Substitutions in an antibody against a small phage T4 protein

The starting design is an antibody Fv set against a mostly helical surface of the uncharacterized 8.1 kDa protein from the rIIA-Gp60 intergenic region of phage T4. All structures and binding outcomes here come from computed complexes, not measurements.

Target: MKSYKVNLELFDKAVHREYRIIQRFFDMGEAEEFKTRFKDIRDKIQSDTATKDELLEVAEVIKRNMN

Starting design: VH: EVQLVESGGGLVQPGGSLRLSCAASGFTLSDYIMNWVRQAPGKGLEWVGEIGPEDLGGTTHYAESVKGRFTISRDDSKNSLYLQMNSLKTEDTAVYYCARDNLGSRDDEDYEFGMDPWGQGTTVTVSS VL: DIVMTQTPLSLSVTPGQPASISCKSSQSLDDDYGDPGLNWVLQKPGQSPQRLIYETSNRASGVPDRFSGSGSGTDFTLKISRVEAEDVGVYYCMQDSRTPTFGQGTKLEIK

Here is the predicted structure of the unmutated complex.
Amino acid sequence: MKSYKVNLELFDKAVHREYRIIQRFFDMGEAEEFKTRFKDIRDKIQSDTATKDELLEVAEVIKRNMN
Amino acid sequence: EVQLVESGGGLVQPGGSLRLSCAASGFTLSDYIMNWVRQAPGKGLEWVGEIGPEDLGGTTHYAESVKGRFTISRDDSKNSLYLQMNSLKTEDTAVYYCARDNLGSRDDEDYEFGMDPWGQGTTVTVSS
Amino acid sequence: DIVMTQTPLSLSVTPGQPASISCKSSQSLDDDYGDPGLNWVLQKPGQSPQRLIYETSNRASGVPDRFSGSGSGTDFTLKISRVEAEDVGVYYCMQDSRTPTFGQGTKLEIK
Repeated sequence: MKSYKVNLELFDKAVHREYRIIQRFFDMGEAEEFKTRFKDIRDKIQSDTATKDELLEVAEVIKRNMN
Repeated sequence: EVQLVESGGGLVQPGGSLRLSCAASGFTLSDYIMNWVRQAPGKGLEWVGEIGPEDLGGTTHYAESVKGRFTISRDDSKNSLYLQMNSLKTEDTAVYYCARDNLGSRDDEDYEFGMDPWGQGTTVTVSS
Repeated sequence: DIVMTQTPLSLSVTPGQPASISCKSSQSLDDDYGDPGLNWVLQKPGQSPQRLIYETSNRASGVPDRFSGSGSGTDFTLKISRVEAEDVGVYYCMQDSRTPTFGQGTKLEIK
């Protein structure tokens, strides 16, 4: 089932941590690209229009930062 | 009890080398960003460099003032952080601290960032 | 590197009175996700530095509530509502949004 609801509180925390890591250890351009991409995905999660691939990206970010 | 203890400071001539150690207890050092911060006599705090957690490949970054002369490493089996200092200059004279940063923690209830704890410091004096 | 500038560099306060320390960054620390990565560190006489405030306004464990941090963008403030004798030392702001950098420090003394 693709229509799984994402816990937005966990999403926001995980994305924040990932952004801080990218900003600190990698390229500032990569950090801004990551921010833009995940703002778009967040909007799609709220409107239930995120694709399966986008939901898998979210799951990986949450797994890296919350598990 | 979470604790950091620095050692290896001493008196060294300009151009010499010295290796500092920072032993960690109460936490797994490779899960965290670790920092070296120094303080010259009568002066403020100056960041020296960092080493990232193991799952970021232990990537290192350095202040411009020490780049090419200092190397940060860790030994996970000894839960210890190191600062290898080469080509030492009189302006490297300082108390050297290691400090932990919680960025990269996987605990969603542990959202405390910043440098904590700090060690007690070890003194390096570079003088002819 | 982001330059952090503190004012004043020295502060003499009567016990029980408020104190305020300003910290300015050379570029914005805003990140749209939460409070900026701006920290306050206290070094008491003869001691190692200790974390006081992280991410602009969050008190570290064990820090009394008379300490508060605020700010955004490039302008940040540490306030002590009622200074006590144990508060003497040097206060540093430090940003860790990028490569960490410290302000020059503000020495707080009791008069």

Antibody residues carry HC (heavy chain) or LC (light chain) and are numbered sequentially along each chain; unprefixed residues are the target's. Acidic side chains meet a basic surface: HC E50 and HC D101 pair with R24, LC E55 and LC D96 with R20, and LC D32 with K35 and K39. HC I33, HC T59 and HC H61 gather around F25. Each mutant is built on and compared with the reference, the best design so far.

Would the HC D107->E + LC Y33->T mutant outcompete the starting design, where HC D107 grazes R17 and LC Y33 lies against V15, H16, Y19 and K35? Yes, it is predicted to, and it becomes the reference. LC T33 hydrogen-bonds to H16 while still touching Y19 and K35, and HC E107 only brushes N67. Polar pairing with H16 may help, but this mutant cannot separate the two substitutions.

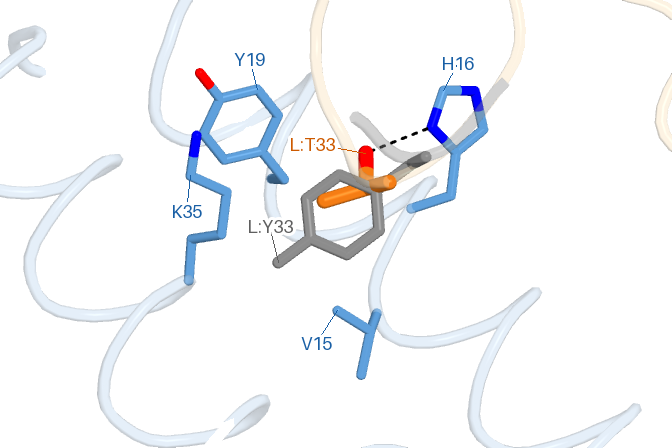
LC Y33->T, with the old side chain gray, the new one orange, and target V15, H16, Y19 and K35 blue. In every panel, a dashed line is a polar contact in that particular model; a bond that most other predictions lack is treated as absent in the text.

LC S97 skims R20, Q23 and R24. Does LC S97->T make the antibody less effective at binding? No, it is predicted to be about equally effective, and the reference stands. Threonine skims the same residues, so its extra methyl apparently adds little.

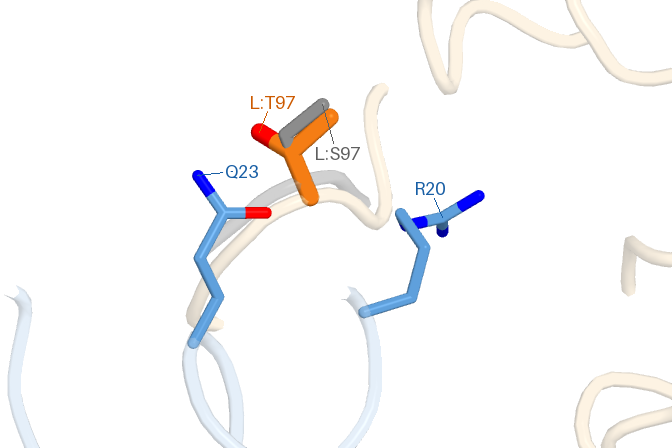
LC S97->T beside R20 and Q23.

LC T33 hydrogen-bonds to H16 and touches Y19 and K35. Is binding up, down or flat after LC T33->Y? Down, in the model. The restored tyrosine regains V15 but gives up the hydrogen bonds to H16. Since HC E107 is unchanged, this reversal shows that threonine itself contributes, probably by placing its short hydroxyl-bearing side chain beside the histidine.

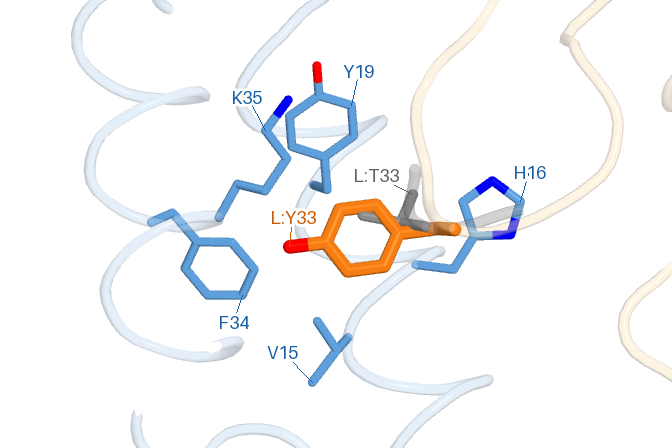
LC T33->Y among V15, H16, Y19, F34 and K35.

HC L56 hardly reaches I21, and LC S97 lightly meets R20, Q23 and R24. In what direction, if any, would HC L56->W + LC S97->D move binding? Predicted binding stays about where it is, and the pair is not kept. HC W56 rests on I21 and F26, and LC D97 forms a salt bridge with R20. These favorable-looking contacts do not explain the tie.

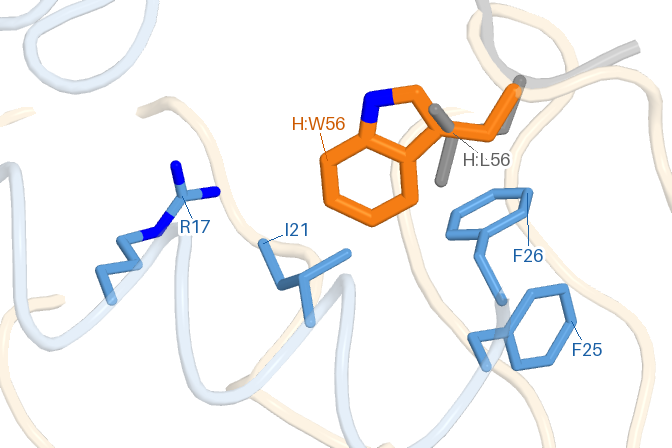
HC L56->W near R17, I21, F25 and F26.

How does LC S97->D alone, replacing that loosely engaged serine, change binding? It slightly boosts predicted binding and joins the reference. The aspartate pairs with R20, which LC E55 and LC D96 already engage. Arginine's broad, positively charged tip can serve several partners, which probably makes another carboxylate useful.

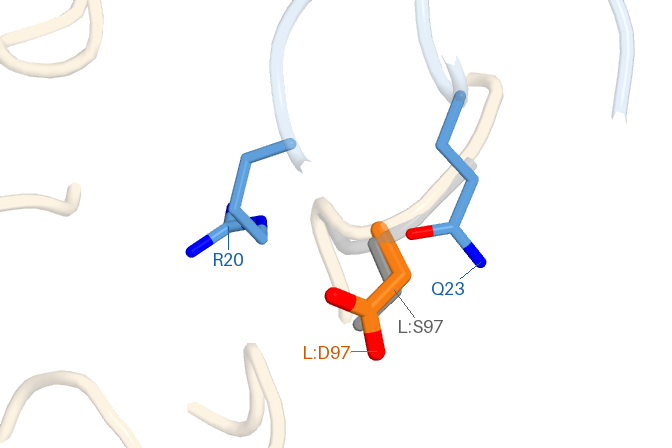
LC S97->D beside R20 and Q23.

HC G104 makes a backbone hydrogen bond to R17, and LC D31 leans on Y19. Would HC G104->Q + LC D31->H outcompete the reference? No, it is expected to lose narrowly. HC Q104 touches I21 in place of bonding to R17, while LC H31 stays on Y19. The cost could lie in losing glycine's flexibility or aspartate's charge.

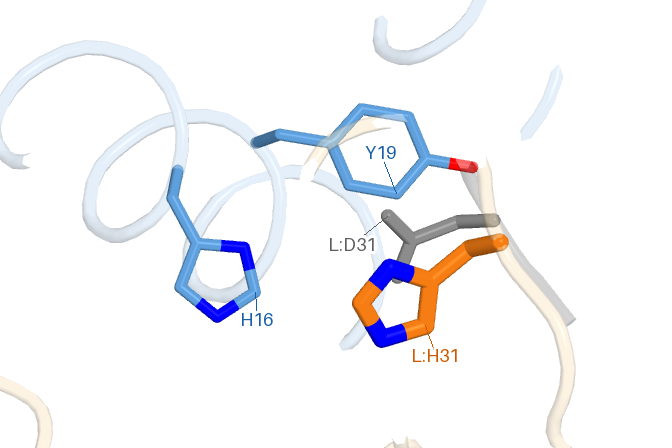
LC D31->H with H16 and Y19.

LC T33 and the LC G34 backbone both hydrogen-bond to H16. Does LC T33->F + LC G34->Q render the antibody less effective? No, modelled binding is about equal, and the reference holds. LC F33 spreads over V15, Y19, F34, K35 and K39, while LC Q34 touches H16 and Y19 and hydrogen-bonds to Q23. These gains may offset the lost bonds to H16.

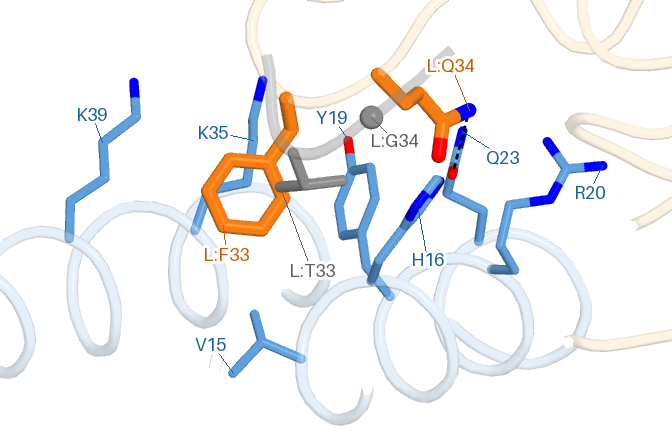
LC T33->F + LC G34->Q amid V15, H16, Y19, Q23, K35 and K39.

HC Y111 contacts K13 and R17 and bonds to the N65 backbone; LC R98 lies along Q23 and M28. Is binding up, down or flat after HC Y111->P + LC R98->K? Roughly flat, by prediction, so neither is kept. Proline only grazes R17, and lysine retains Q23. The tyrosine's contacts seem dispensable, perhaps because HC R106 picks up R17.

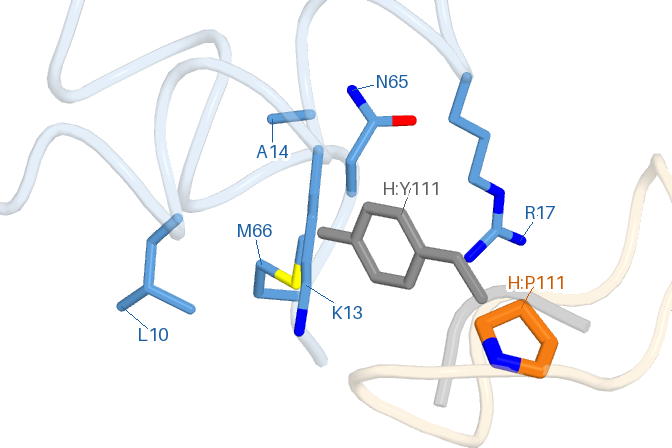
HC Y111->P near K13, R17, N65 and M66.

LC D96 has a salt bridge to R20 and backbone hydrogen bonds to R20 and R24, while HC Y111 meets K13, R17 and N65. Which way, if any, would HC Y111->T + LC D96->W move binding? Sharply downward, the model predicts. No reliable arrangement emerges, so new contacts are unknown. Since proline is tolerated at HC 111, suspicion falls on replacing a central acid with a bulky ring, though that substitution is not isolated.

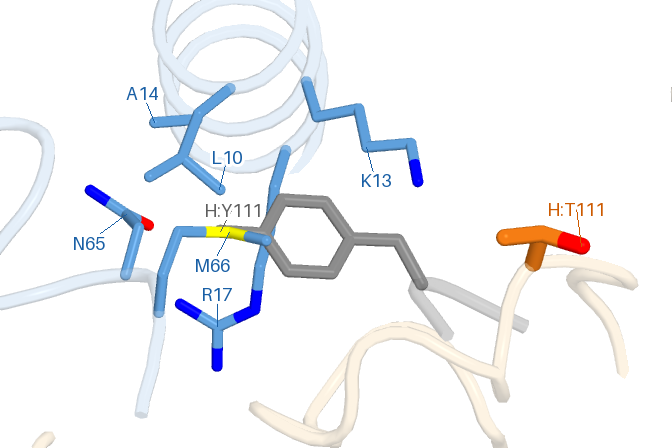
HC Y111->T with K13, R17, N65 and M66.

How does LC R98->Y change binding, given the arginine's contacts with Q23 and M28? It leaves predicted binding much as it is and is not adopted. Tyrosine covers the same residues, suggesting that this position needs no positive charge.

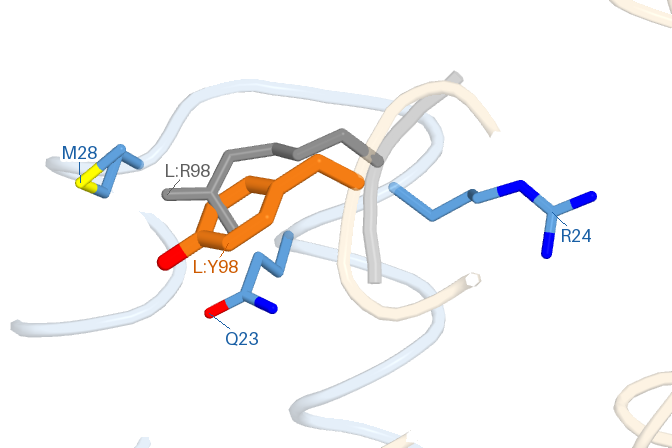
LC R98->Y beside Q23, R24 and M28.

HC D108 has no lasting contact with the target. Would HC D108->V outcompete the reference? Plausibly not; the models look evenly matched, and aspartate stays. Valine finds no steady partner either, which probably explains the indifference.

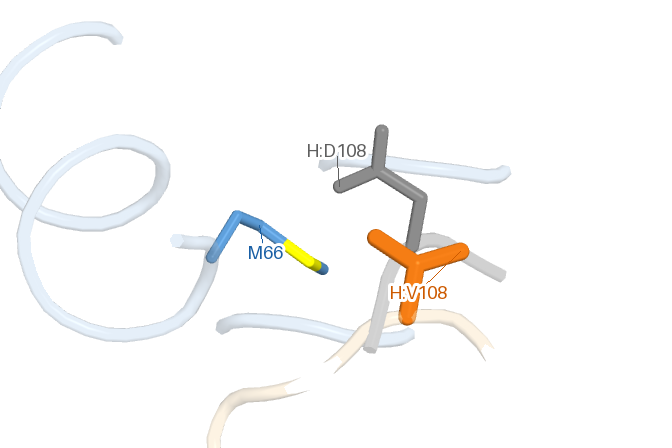
HC D108->V shown with M66.

HC R106 rests against N67, and HC F113 against H16. Does HC R106->S + HC F113->S make binding less effective? Yes, slightly, in the prediction. HC S106 makes a backbone hydrogen bond to N67, and HC S113 hydrogen-bonds to R20. These small polar residues may not repay the packing surface that the larger ones supply.

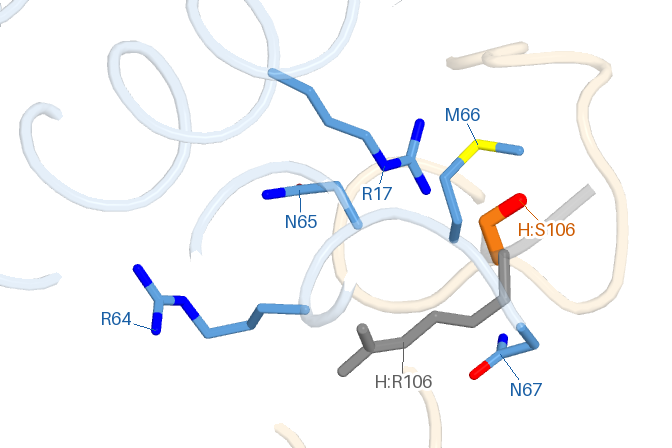
HC R106->S near R17, R64, N65, M66 and N67.

HC G52 just reaches F25, and HC Y111 meets K13, R17 and N65. Is binding up, down or flat after HC G52->F + HC Y111->D? Down, as computed. HC F52 presses on F25 and HC D111 forms a salt bridge with K13, but HC I33 loses F25 and HC L56 loses F26. A ring in place of glycine may crowd its neighbors, although the aspartate could share the blame.

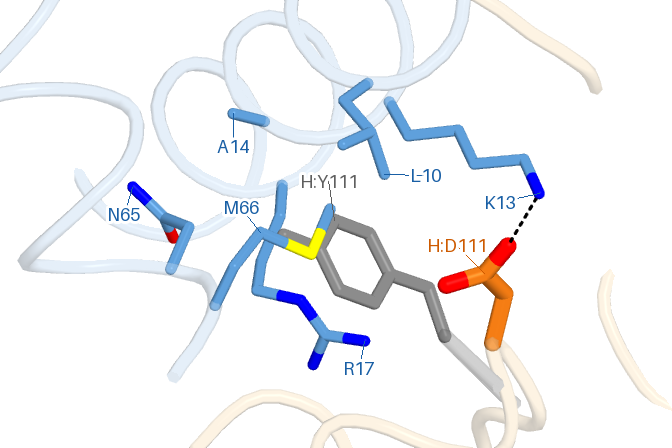
HC Y111->D near K13, R17, N65 and M66.

LC D31 sits against Y19. In what direction, if any, would LC D31->Q move binding? Slightly downward, the model says. Glutamine keeps Y19, reaches R20 and hydrogen-bonds to Q23, so its own contacts do not account for the loss. Negative charge may matter near this basic surface even without a direct salt bridge.

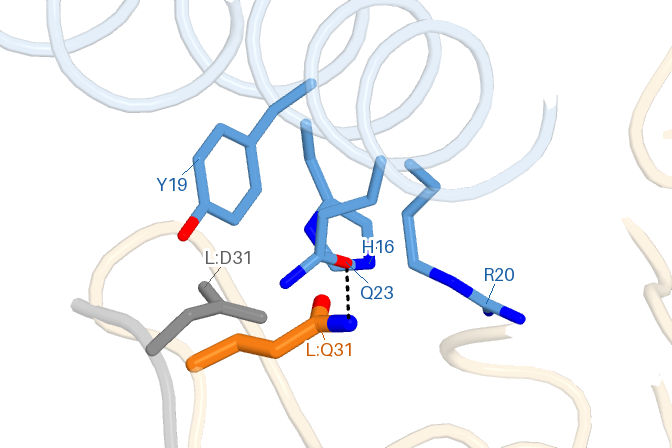
LC D31->Q among H16, Y19, R20 and Q23.

HC S105 brushes R17 and N65, whereas LC E55 hydrogen-bonds to H16 and pairs with R20. How does HC S105->D + LC E55->Y change binding? It severely erodes predicted binding, leaving no dependable placement from which to read contacts. Removing an acidic partner of R20 is a likely cause, but the HC substitution cannot be cleared.

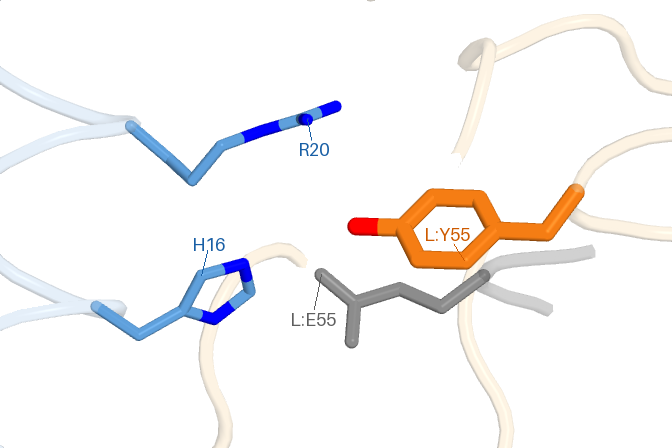
LC E55->Y beside H16 and R20.

HC L56 now touches F26, and HC E107 has no consistent target partner. Would HC L56->W + HC E107->Y outcompete the reference? Yes, it is predicted to, and both substitutions are carried forward. HC W56 covers I21, F25 and F26, while HC Y107 lies against R17, N65 and M66 and makes a backbone hydrogen bond to N67. Broad rings suit both the nonpolar patch and the flat tip of an arginine. The earlier tryptophan mutant's tie hints that tyrosine matters, though neither is tested alone.

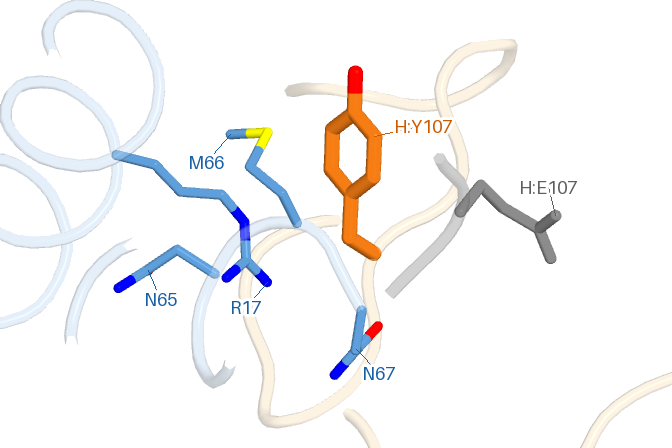
HC E107->Y with R17, N65, M66 and N67, the old antibody overlaid on the new pose.

LC D31 touches Y19 and has a backbone hydrogen bond to K35, while LC T33 bonds to H16. Does LC D31->S + LC T33->F render the antibody less effective? Yes, modelled binding is weaker. Serine holds no steady contact, and phenylalanine touches V15, H16, Y19, K35 and K39 without the hydrogen bond. Unlike the earlier LC F33 mutant, this one lacks both LC Q34 and the acid at LC 31, which may leave the loss uncompensated.

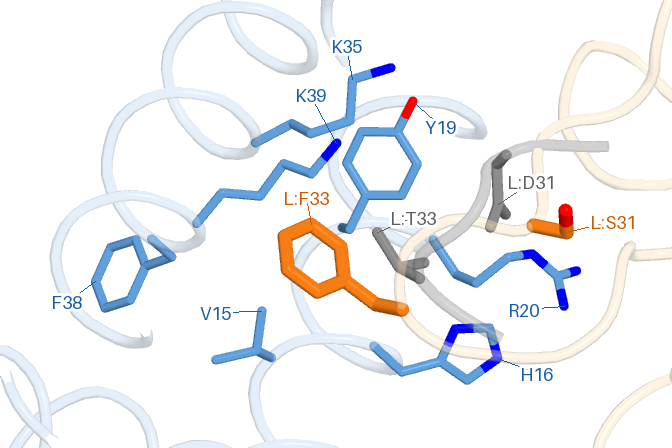
LC D31->S + LC T33->F amid V15, H16, Y19, K35 and K39.

HC L103 nestles against R20, I21 and R24, and HC Y107 spans R17 and the target's C-terminal end. Is binding up, down or flat after HC L103->E + HC Y107->H? Far down, by prediction. HC E103 gains a salt bridge to R20 and a backbone bond to R17 but leaves R24, and HC H107 merely skims M66 and N67. Burying charge beside I21, losing the tyrosine's packing, or both may outweigh the new bonds.

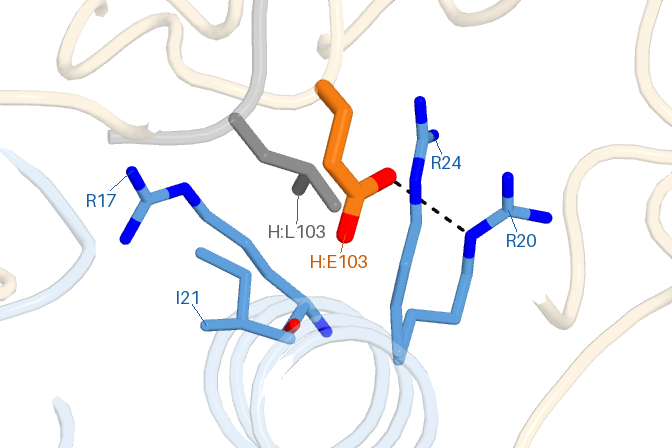
HC L103->E among R17, R20, I21 and R24.

LC D97 pairs with R20 and shares a backbone hydrogen bond with R24. How does LC D97->R change binding? It erodes predicted binding. Arginine loses both interactions and settles against Q23. Charge complementarity with R20 would explain the whole series here: aspartate helps, neutral serine and threonine tie, and arginine falls behind aspartate.

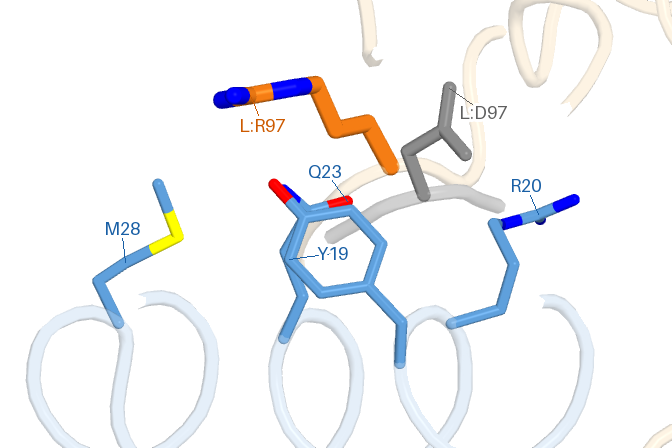
LC D97->R near Y19, R20, Q23 and M28.

The best design overall carries HC L56->W + HC D107->Y + LC Y33->T + LC S97->D relative to the start. It is predicted to bind far better, with a confidently modelled interface.

Final design: VH: EVQLVESGGGLVQPGGSLRLSCAASGFTLSDYIMNWVRQAPGKGLEWVGEIGPEDWGGTTHYAESVKGRFTISRDDSKNSLYLQMNSLKTEDTAVYYCARDNLGSRYDEDYEFGMDPWGQGTTVTVSS VL: DIVMTQTPLSLSVTPGQPASISCKSSQSLDDDTGDPGLNWVLQKPGQSPQRLIYETSNRASGVPDRFSGSGSGTDFTLKISRVEAEDVGVYYCMQDDRTPTFGQGTKLEIK

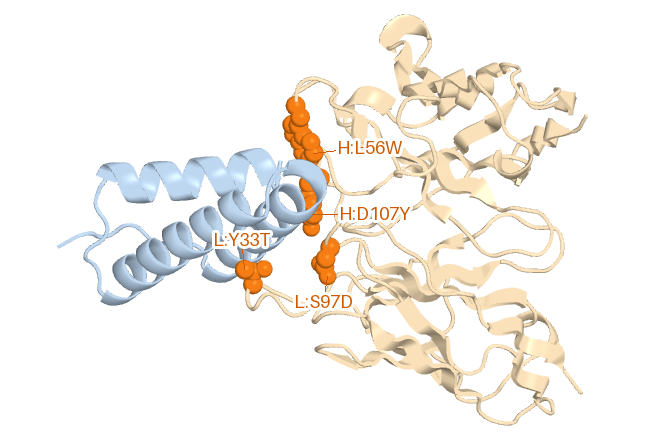
The final complex, with the target pale blue, the antibody pale orange, and side chains that differ from the start as orange spheres.

The predictions favor an acidic cradle for the target's central arginines: LC E55, LC D96 and LC D97 around R20, and HC E50 and HC D101 at R24, with LC D32 meeting K35 and K39. They favor a small hydrogen-bonding threonine at LC 33 beside H16, and aspartate at LC 31. The preferred heavy chain supplies packing, with leucine at HC 103 beside I21, tryptophan at HC 56 over I21, F25 and F26, and tyrosine at HC 107 between R17 and the C-terminal end. LC 98 and HC 108 tolerate the changes tried.

The predictions argue against positive charge at LC 97 and tyrosine at LC 33. With less certainty, because the substitutions come in pairs, they also disfavor aromatic rings at LC 55, LC 96 or HC 52, and trading the packing of HC L103 and HC Y107 for more polar side chains. An added salt bridge appears most useful where it costs no existing packing.